# Designing a nanobody against a DnaB-like helicase domain

The surface covered by this nanobody combined loops with the faces of neighboring helices. It took in a stretch near the target's N-terminus, a largely polar central segment, and a later patch mixing small, aromatic and charged side chains. The target was a DnaB-like helicase N-terminal domain-containing protein from Gammaproteobacteria. Every structure and binding effect described here was computed, not measured.

Target sequence: MSASPLESMPNSLSAEQAVLGGLMLDNCRWDEVADRIVADDFYTSAHREIFSEMERLLSHGKPIDLITLAEALEQNGKLERAGGFAYLAEMSKNTPSAANICAYADIVRERAVVREMISVANEIAEAGYAQDGRGSNELLDMAC

Starting nanobody: EVQLVESGGGLVQAGGSLRLSCVASGITISNHLMAWYRQPPGNERDWVATIILSVTSYADSVKGRFTVSRDNAKNTLYLQMNSLEPEDTATYYCWDGDNEIWGQGTLVTVSS

Modelled complex:
Amino acid sequence: MSASPLESMPNSLSAEQAVLGGLMLDNCRWDEVADRIVADDFYTSAHREIFSEMERLLSHGKPIDLITLAEALEQNGKLERAGGFAYLAEMSKNTPSAANICAYADIVRERAVVREMISVANEIAEAGYAQDGRGSNELLDMAC
Amino acid sequence: EVQLVESGGGLVQAGGSLRLSCVASGITISNHLMAWYRQPPGNERDWVATIILSVTSYADSVKGRFTVSRDNAKNTLYLQMNSLEPEDTATYYCWDGDNEIWGQGTLVTVSS
Repeated sequence: MSASPLESMPNSLSAEQAVLGGLMLDNCRWDEVADRIVADDFYTSAHREIFSEMERLLSHGKPIDLITLAEALEQNGKLERAGGFAYLAEMSKNTPSAANICAYADIVRERAVVREMISVANEIAEAGYAQDGRGSNELLDMAC
Repeated sequence: EVQLVESGGGLVQAGGSLRLSCVASGITISNHLMAWYRQPPGNERDWVATIILSVTSYADSVKGRFTVSRDNAKNTLYLQMNSLEPEDTATYYCWDGDNEIWGQGTLVTVSS
């Protein structure tokens, strides 16, 4: 009966920060991280913007650190959407190592998968209540 | 429904202060990237300040004069504006970067 419409979706912001900060520390870990996650797996808009810019730079062989990443985001007009230079600096400072970056990337991915499952479940529930001409087979296909 | 509603704008003399509020409904903003933008008359919307978790940042033109803050218990974003100048005249907008939504804006007019 009672809903919790204001409750946050599953996420781990500390794991997300550790992945992004870790990539700034050790660019060589890019391929391992990119095999595990995509930008849309990040919960916050700022982290999606940061990862997308890292993807653009690193996939084209351009190394990054705090300064070059911030400059690239500024040139694209996205630095504010990424949380600003102060946020990038804080994230870099709070990430002492990239040693566990793949474990953190797996956490980011796991939370994103659960969020997608919740989103699909909500769509199925809404479609069922609306009875908008979809048959039971179409609703079951959404569940898969 | 997710909404952001700004308030606190008005007419103030140069050197004065105002505090803007942005009340969020339909979402909890505590973990969101939140920002203030402003649109001076006849100009584009300019970034003013950003808050994400406990980290804040400011446009150079407002550093030291403006303070962004968030009260999670009231689900409200604030902009404290001090030492106002006529150049600060604009419509001020609250933005939730995680949901990509804007408030309706609140007009601030700073007279000389």

Residues are numbered sequentially along each chain, not by an antibody scheme. All mutations were in the binder, and each trial was built on and compared with the best design so far, called the working design.

## Trial 1: S54G/D98N

In the binder's CDR2, Ser54 had no steady target contact. In CDR3, Asp98 rested against target Thr44 and hydrogen-bonded to the Ser45 backbone.

Binding-wise, the S54G/D98N variant was predicted to be improved, and it became the working design. Gly54 made no steady contact either. Asn98 stayed against Thr44 and hydrogen-bonded to it, to the Tyr43 backbone and, through its own backbone, to Arg48. Binder His32 also gained packing and a hydrogen bond with Tyr43. An amide can donate hydrogen bonds where a carboxylate cannot, which may have suited this loop, although Gly54 could have contributed.

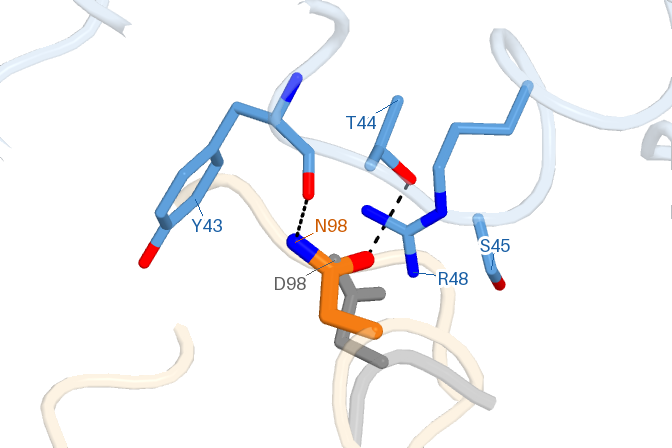
D98N beside target Tyr43, Thr44, Ser45 and Arg48, with the old side chain gray, the new one orange and the target blue. The close-ups each come from a single predicted structure, whose polar contacts are dashed; the text counts only contacts that most of the models share.

## Trial 2: L33W/L53R

Binder Leu33, in CDR1, lay against target Ala46, and Leu53, in CDR2, against target Leu13.

Next to the working design, this variant was predicted to bind far worse. No reliable binding pose emerged, so new contacts could not be read. Tryptophan's bulk or arginine's charge beside a nonpolar residue might have been responsible.

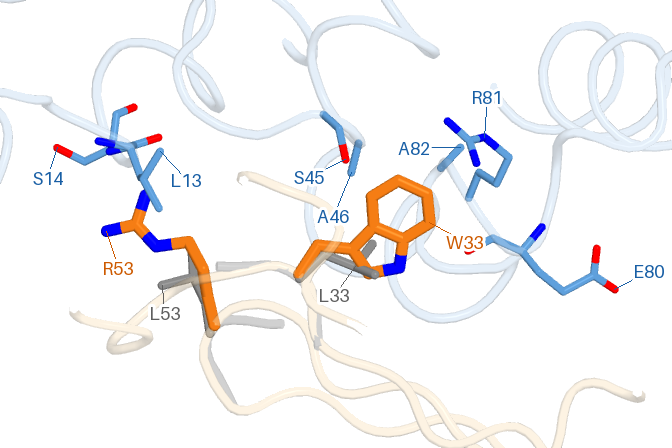
L33W/L53R laid onto the earlier design's pose, near target Leu13, Ala46 and Arg81.

## Trial 3: I52M/V55M

In CDR2, binder Ile52 touched target Tyr87, while Val55 sat against Ala86, Tyr87 and Glu90.

After I52M/V55M, the binder was expected to show a large loss in affinity, and its placement was uncertain. Short, branched side chains may have fitted this helix better than long, flexible methionines.

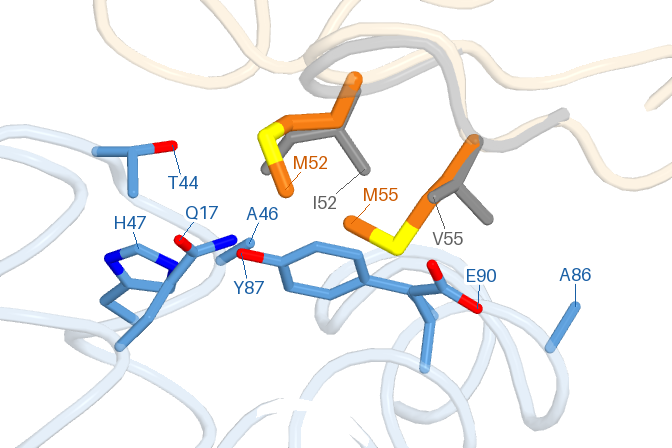
I52M/V55M laid onto the earlier design's pose, near target Ala86, Tyr87 and Glu90.

## Trial 4: T56I/N98L

Binder Thr56, in CDR2, only grazed target Ala86. Asn98 hydrogen-bonded to Tyr43, Thr44 and Arg48.

T56I/N98L greatly weakened predicted binding and left no dependable pose. Leucine resembles asparagine in size but its side chain cannot hydrogen-bond, a plausible cause, though Ile56 was not tested separately.

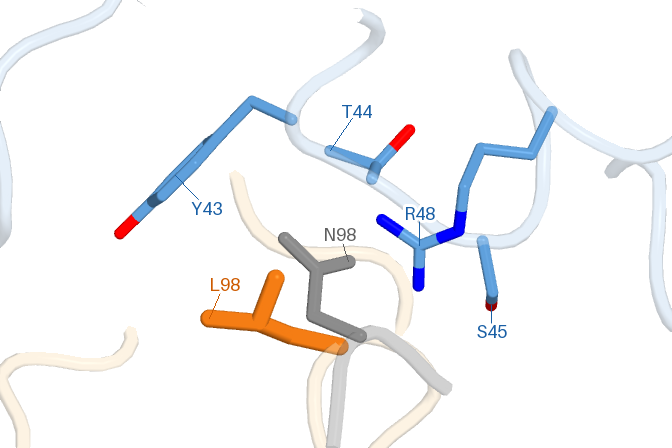
N98L beside target Tyr43, Thr44, Ser45 and Arg48.

## Trial 5: L53F/N98L

Binder Leu53 leaned on target Leu13, and Asn98 held the loop around Thr44.

According to the prediction, this variant bound far worse than the working design, again without a settled pose. Sharing N98L with the previous trial strengthened the suspicion that position 98 needed a polar group.

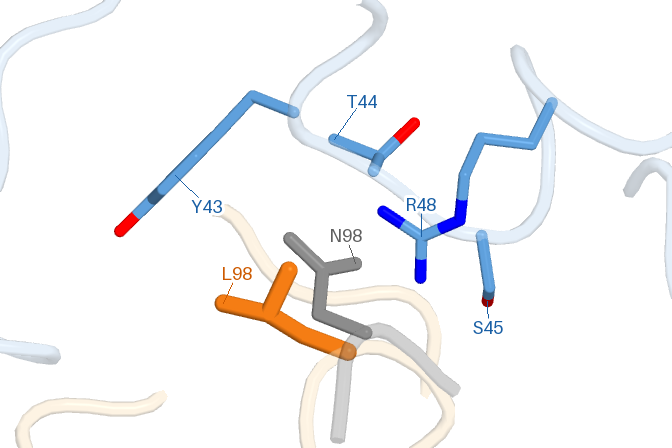
N98L with target residues Tyr43 to Ser45 and Arg48.

## Trial 6: T28E/S57K

Binder Thr28, in CDR1, brushed target Glu7 and Ser8. Ser57, in CDR2, lightly touched Gly83 and Ala86.

Binding-wise, the variant was predicted to be severely impaired, and it could not be placed reliably. Glu28 might have been repelled by Glu7, or Lys57 crowded near Gly83, but such light original contacts explained little.

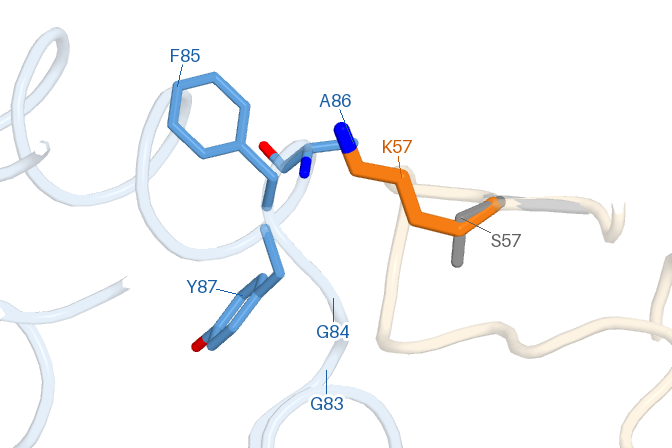
S57K laid onto the earlier design's pose, near target Gly83 to Tyr87.

## Trial 7: S30E/L53Y

Binder Ser30, in CDR1, had no lasting target contact, while Leu53 touched target Leu13.

Next to the working design, the variant was predicted to bind about equally well, and it was not kept. Glu30 found no steady partner. Tyr53 touched Leu13 and Tyr87 and hydrogen-bonded to Thr44, which binder Ile52 now also reached. A ring could evidently fit at position 53, but the added contacts brought no net gain.

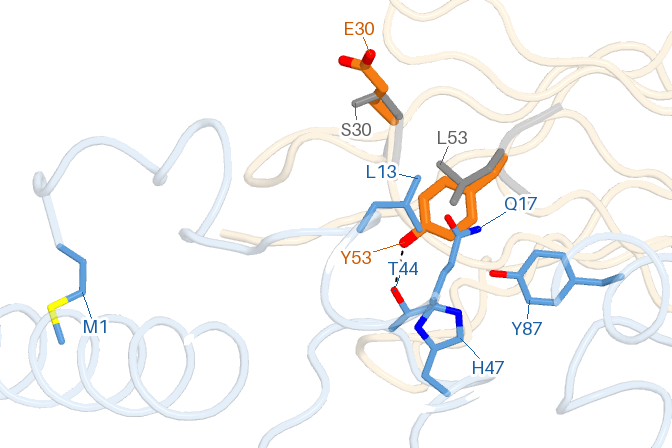
S30E/L53Y near target Leu13, Thr44 and Tyr87.

## Trial 8: T28S/N31R

Both positions lay in CDR1. Binder Thr28 skimmed target Glu7 and Ser8, and Asn31 hydrogen-bonded to Asn11 and packed against Leu13.

After T28S/N31R, the binder showed a predicted gain in affinity, and both mutations were carried forward. Ser28 hydrogen-bonded to Ser8. Arg31 preserved asparagine's contacts and extended to Tyr43. Either addition could have steadied CDR1.

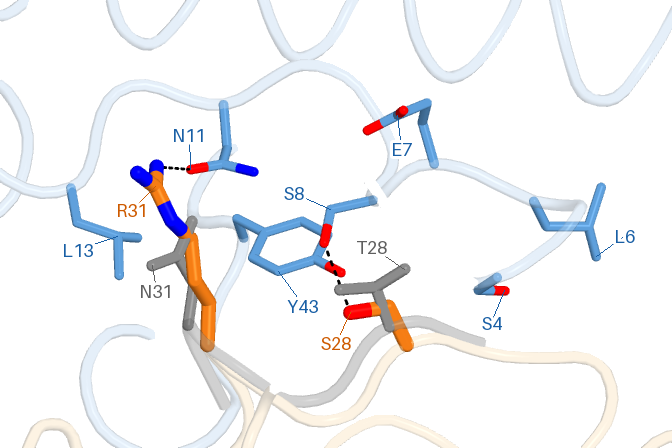
T28S/N31R beside target Ser8, Asn11, Leu13 and Tyr43.

## Trial 9: S57N/G97S

Binder Ser57 by now hydrogen-bonded to the backbone of target Gly83. Gly97, in CDR3, scarcely reached Ser45 and Arg48.

S57N/G97S left predicted binding essentially unchanged and was set aside. Asn57 kept the Gly83 bond and touched Gly84, while Ser97 hydrogen-bonded to Ser45. Exposed hydrogen bonds often gain little because they replace bonds to water, which may have applied here.

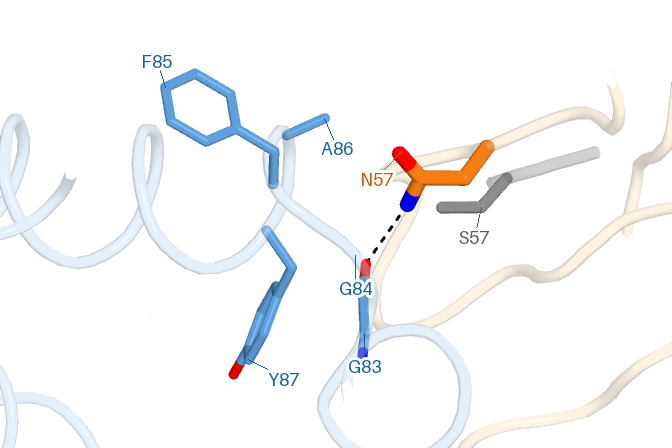
S57N beside target Gly83 to Tyr87.

## Trial 10: L53A/G97S

Binder Leu53 rested on target Leu13, and Gly97 made only glancing contact with Ser45 and Arg48.

According to the prediction, this variant bound better, so it became the working design. Ser97 again hydrogen-bonded to Ser45, while Ala53 merely brushed Leu13, Gln17 and Tyr87. Binder Leu33 stopped packing against Ala46, and Asn98 against Thr44. The contacts did not readily explain the gain. A smaller residue 53 may have let the loops settle, but neither mutation was isolated.

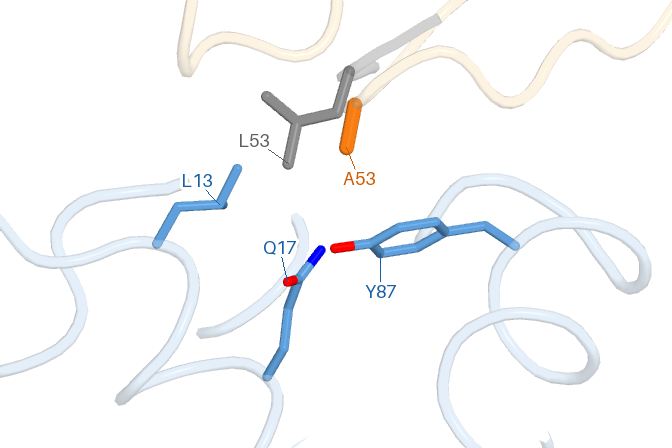
L53A beside target Leu13, Gln17 and Tyr87.

## Trial 11: S28G/R31Y

Binder Ser28 touched and hydrogen-bonded to target Ser8. Arg31 packed against Leu13 and Tyr43 and hydrogen-bonded to Asn11 and, through its backbone, Thr44.

Binding-wise, the variant was predicted to be impaired. The Gly28 backbone bonded to Glu7 and Ser8, but Tyr31 retained only the Leu13 contact. Losing the polar links at position 31 was a likely cost, and glycine may also have loosened the loop.

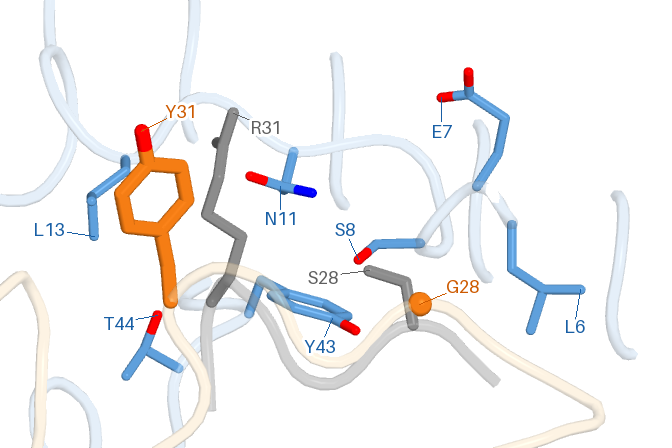
S28G/R31Y near target Glu7, Ser8, Asn11, Leu13 and Thr44.

## Trial 12: S28I/R31N

Binder Ser28 again began against target Ser8, with Arg31 spanning Asn11, Leu13, Tyr43 and Thr44.

Next to the working design, this variant was predicted to bind better, and it took over that role. Ile28 gave up the hydrogen bond but lay along Leu6, Glu7 and Ser8. The restored Asn31 kept all of arginine's partners except Tyr43. Broader nonpolar packing at position 28 plausibly helped, and arginine's reach appeared dispensable.

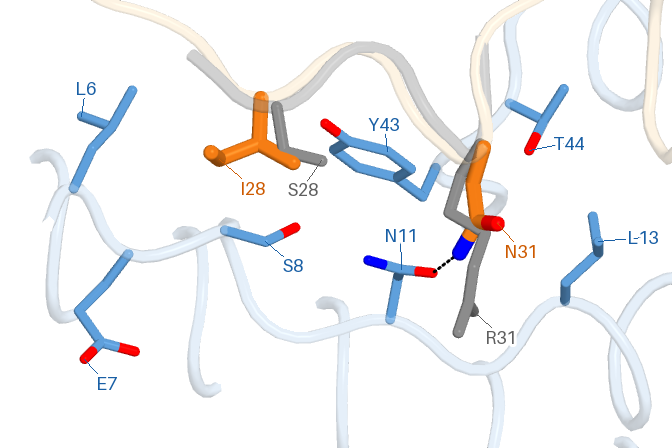
S28I/R31N near target Leu6, Glu7, Ser8, Asn11 and Leu13.

## Trial 13: H32F/I52F

Binder His32, in CDR1, packed against and hydrogen-bonded to target Tyr43. Ile52 touched Tyr87.

After H32F/I52F, the binder showed a predicted loss in affinity. Phe32 kept the packing but not the bond, while Phe52 spread across Leu13, Thr44, Ala46, His47 and Tyr87. Binder Leu33, Ser97 and Asn98 gained contacts, but Ile28 lost Ser8, and Asn31 lost Leu13 and Thr44. The larger ring at 52 may have displaced CDR1, or the missing histidine bond may have mattered.

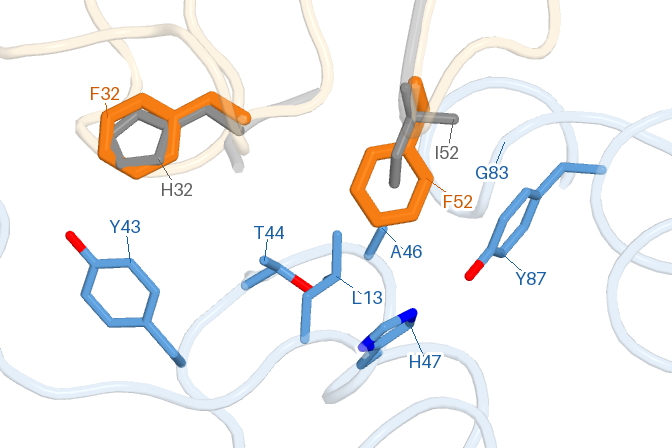
H32F/I52F near target Tyr43, Thr44, His47 and Tyr87.

## Trial 14: I28W/V55M

Binder Ile28 covered target Leu6, Glu7 and Ser8, and Val55 met Ala86, Tyr87 and Glu90.

I28W/V55M sharply weakened predicted binding. Trp28 touched Glu7 and Ser8 but missed Leu6. Met55 kept valine's partners, yet framework Trp47 lost its contact with target Glu80. Either larger side chain might have shifted the binder, and this recurrence of V55M in a much weaker prediction cast suspicion on methionine.

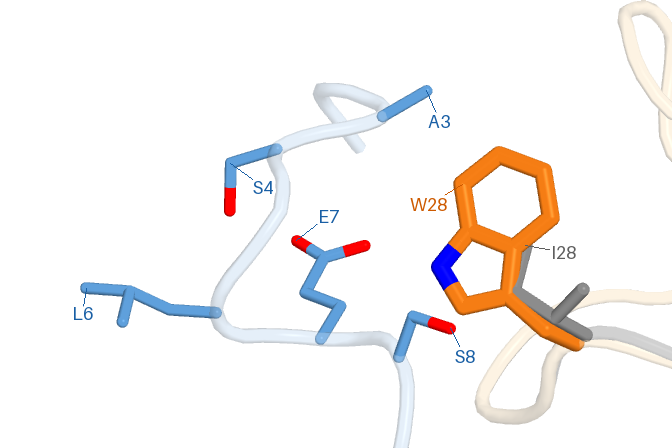
I28W beside target Leu6, Glu7 and Ser8.

## Trial 15: N31R/S97T

Binder Asn31 touched target Leu13 and hydrogen-bonded to Asn11 and Thr44. Ser97 hydrogen-bonded to Ser45.

According to the prediction, the variant bound far worse than the working design. Arg31 kept both bonds but lost Leu13, and Thr97 hardly reached Ser45. Because arginine had been tolerated earlier, threonine's extra methyl group was the likelier culprit, although Arg31 now had different neighbors.

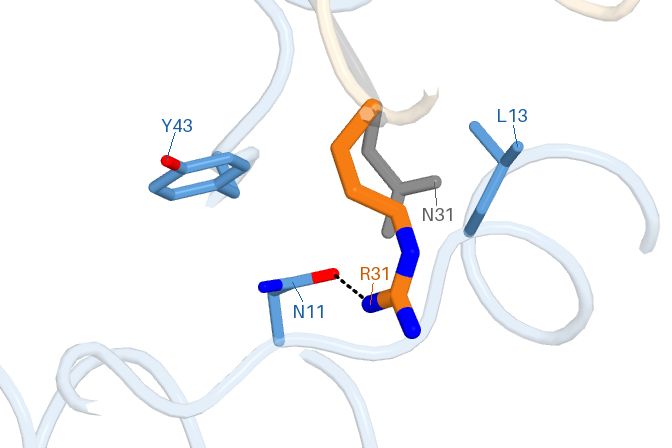
N31R beside target Asn11, Leu13 and Tyr43.

## What the predictions favored

The best design came from trial 12. It differed from the start by T28I/L53A/S54G/G97S/D98N and was predicted to bind far better, with a confidently modelled interface.

Final nanobody: EVQLVESGGGLVQAGGSLRLSCVASGIIISNHLMAWYRQPPGNERDWVATIIAGVTSYADSVKGRFTVSRDNAKNTLYLQMNSLEPEDTATYYCWDSNNEIWGQGTLVTVSS

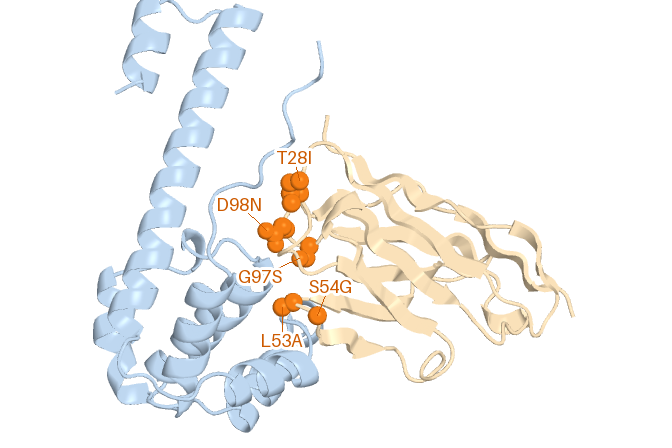
The final complex, with the target pale blue, the binder pale orange and side chains that differ from the start as orange spheres.

At the target's central loop, the predictions favored compact hydrogen-bonding side chains: binder His32 against Tyr43, Ser97 against Ser45, and Asn98 bonding to Tyr43 and Ser45. Binder Asn31 linked this region to Asn11 and Leu13. On either side they favored modest, branched hydrophobic residues, with Ile28 along target Leu6 to Ser8, Ile52 on Tyr87, and Val55 on Ala86, Tyr87 and Glu90. Framework Trp47 rested on Glu80, and alanine sufficed at binder position 53.

Since mutations came in pairs, the warnings remained tentative. The clearest were against leucine at 98 and methionine at 55, followed by threonine at 97, large rings at 28, 31, 32, 33 or 52, and long charged residues at 28, 53 or 57. Overall, the predictions favored preserving the polar center and fitting its edges closely over simply adding bulk or contacts.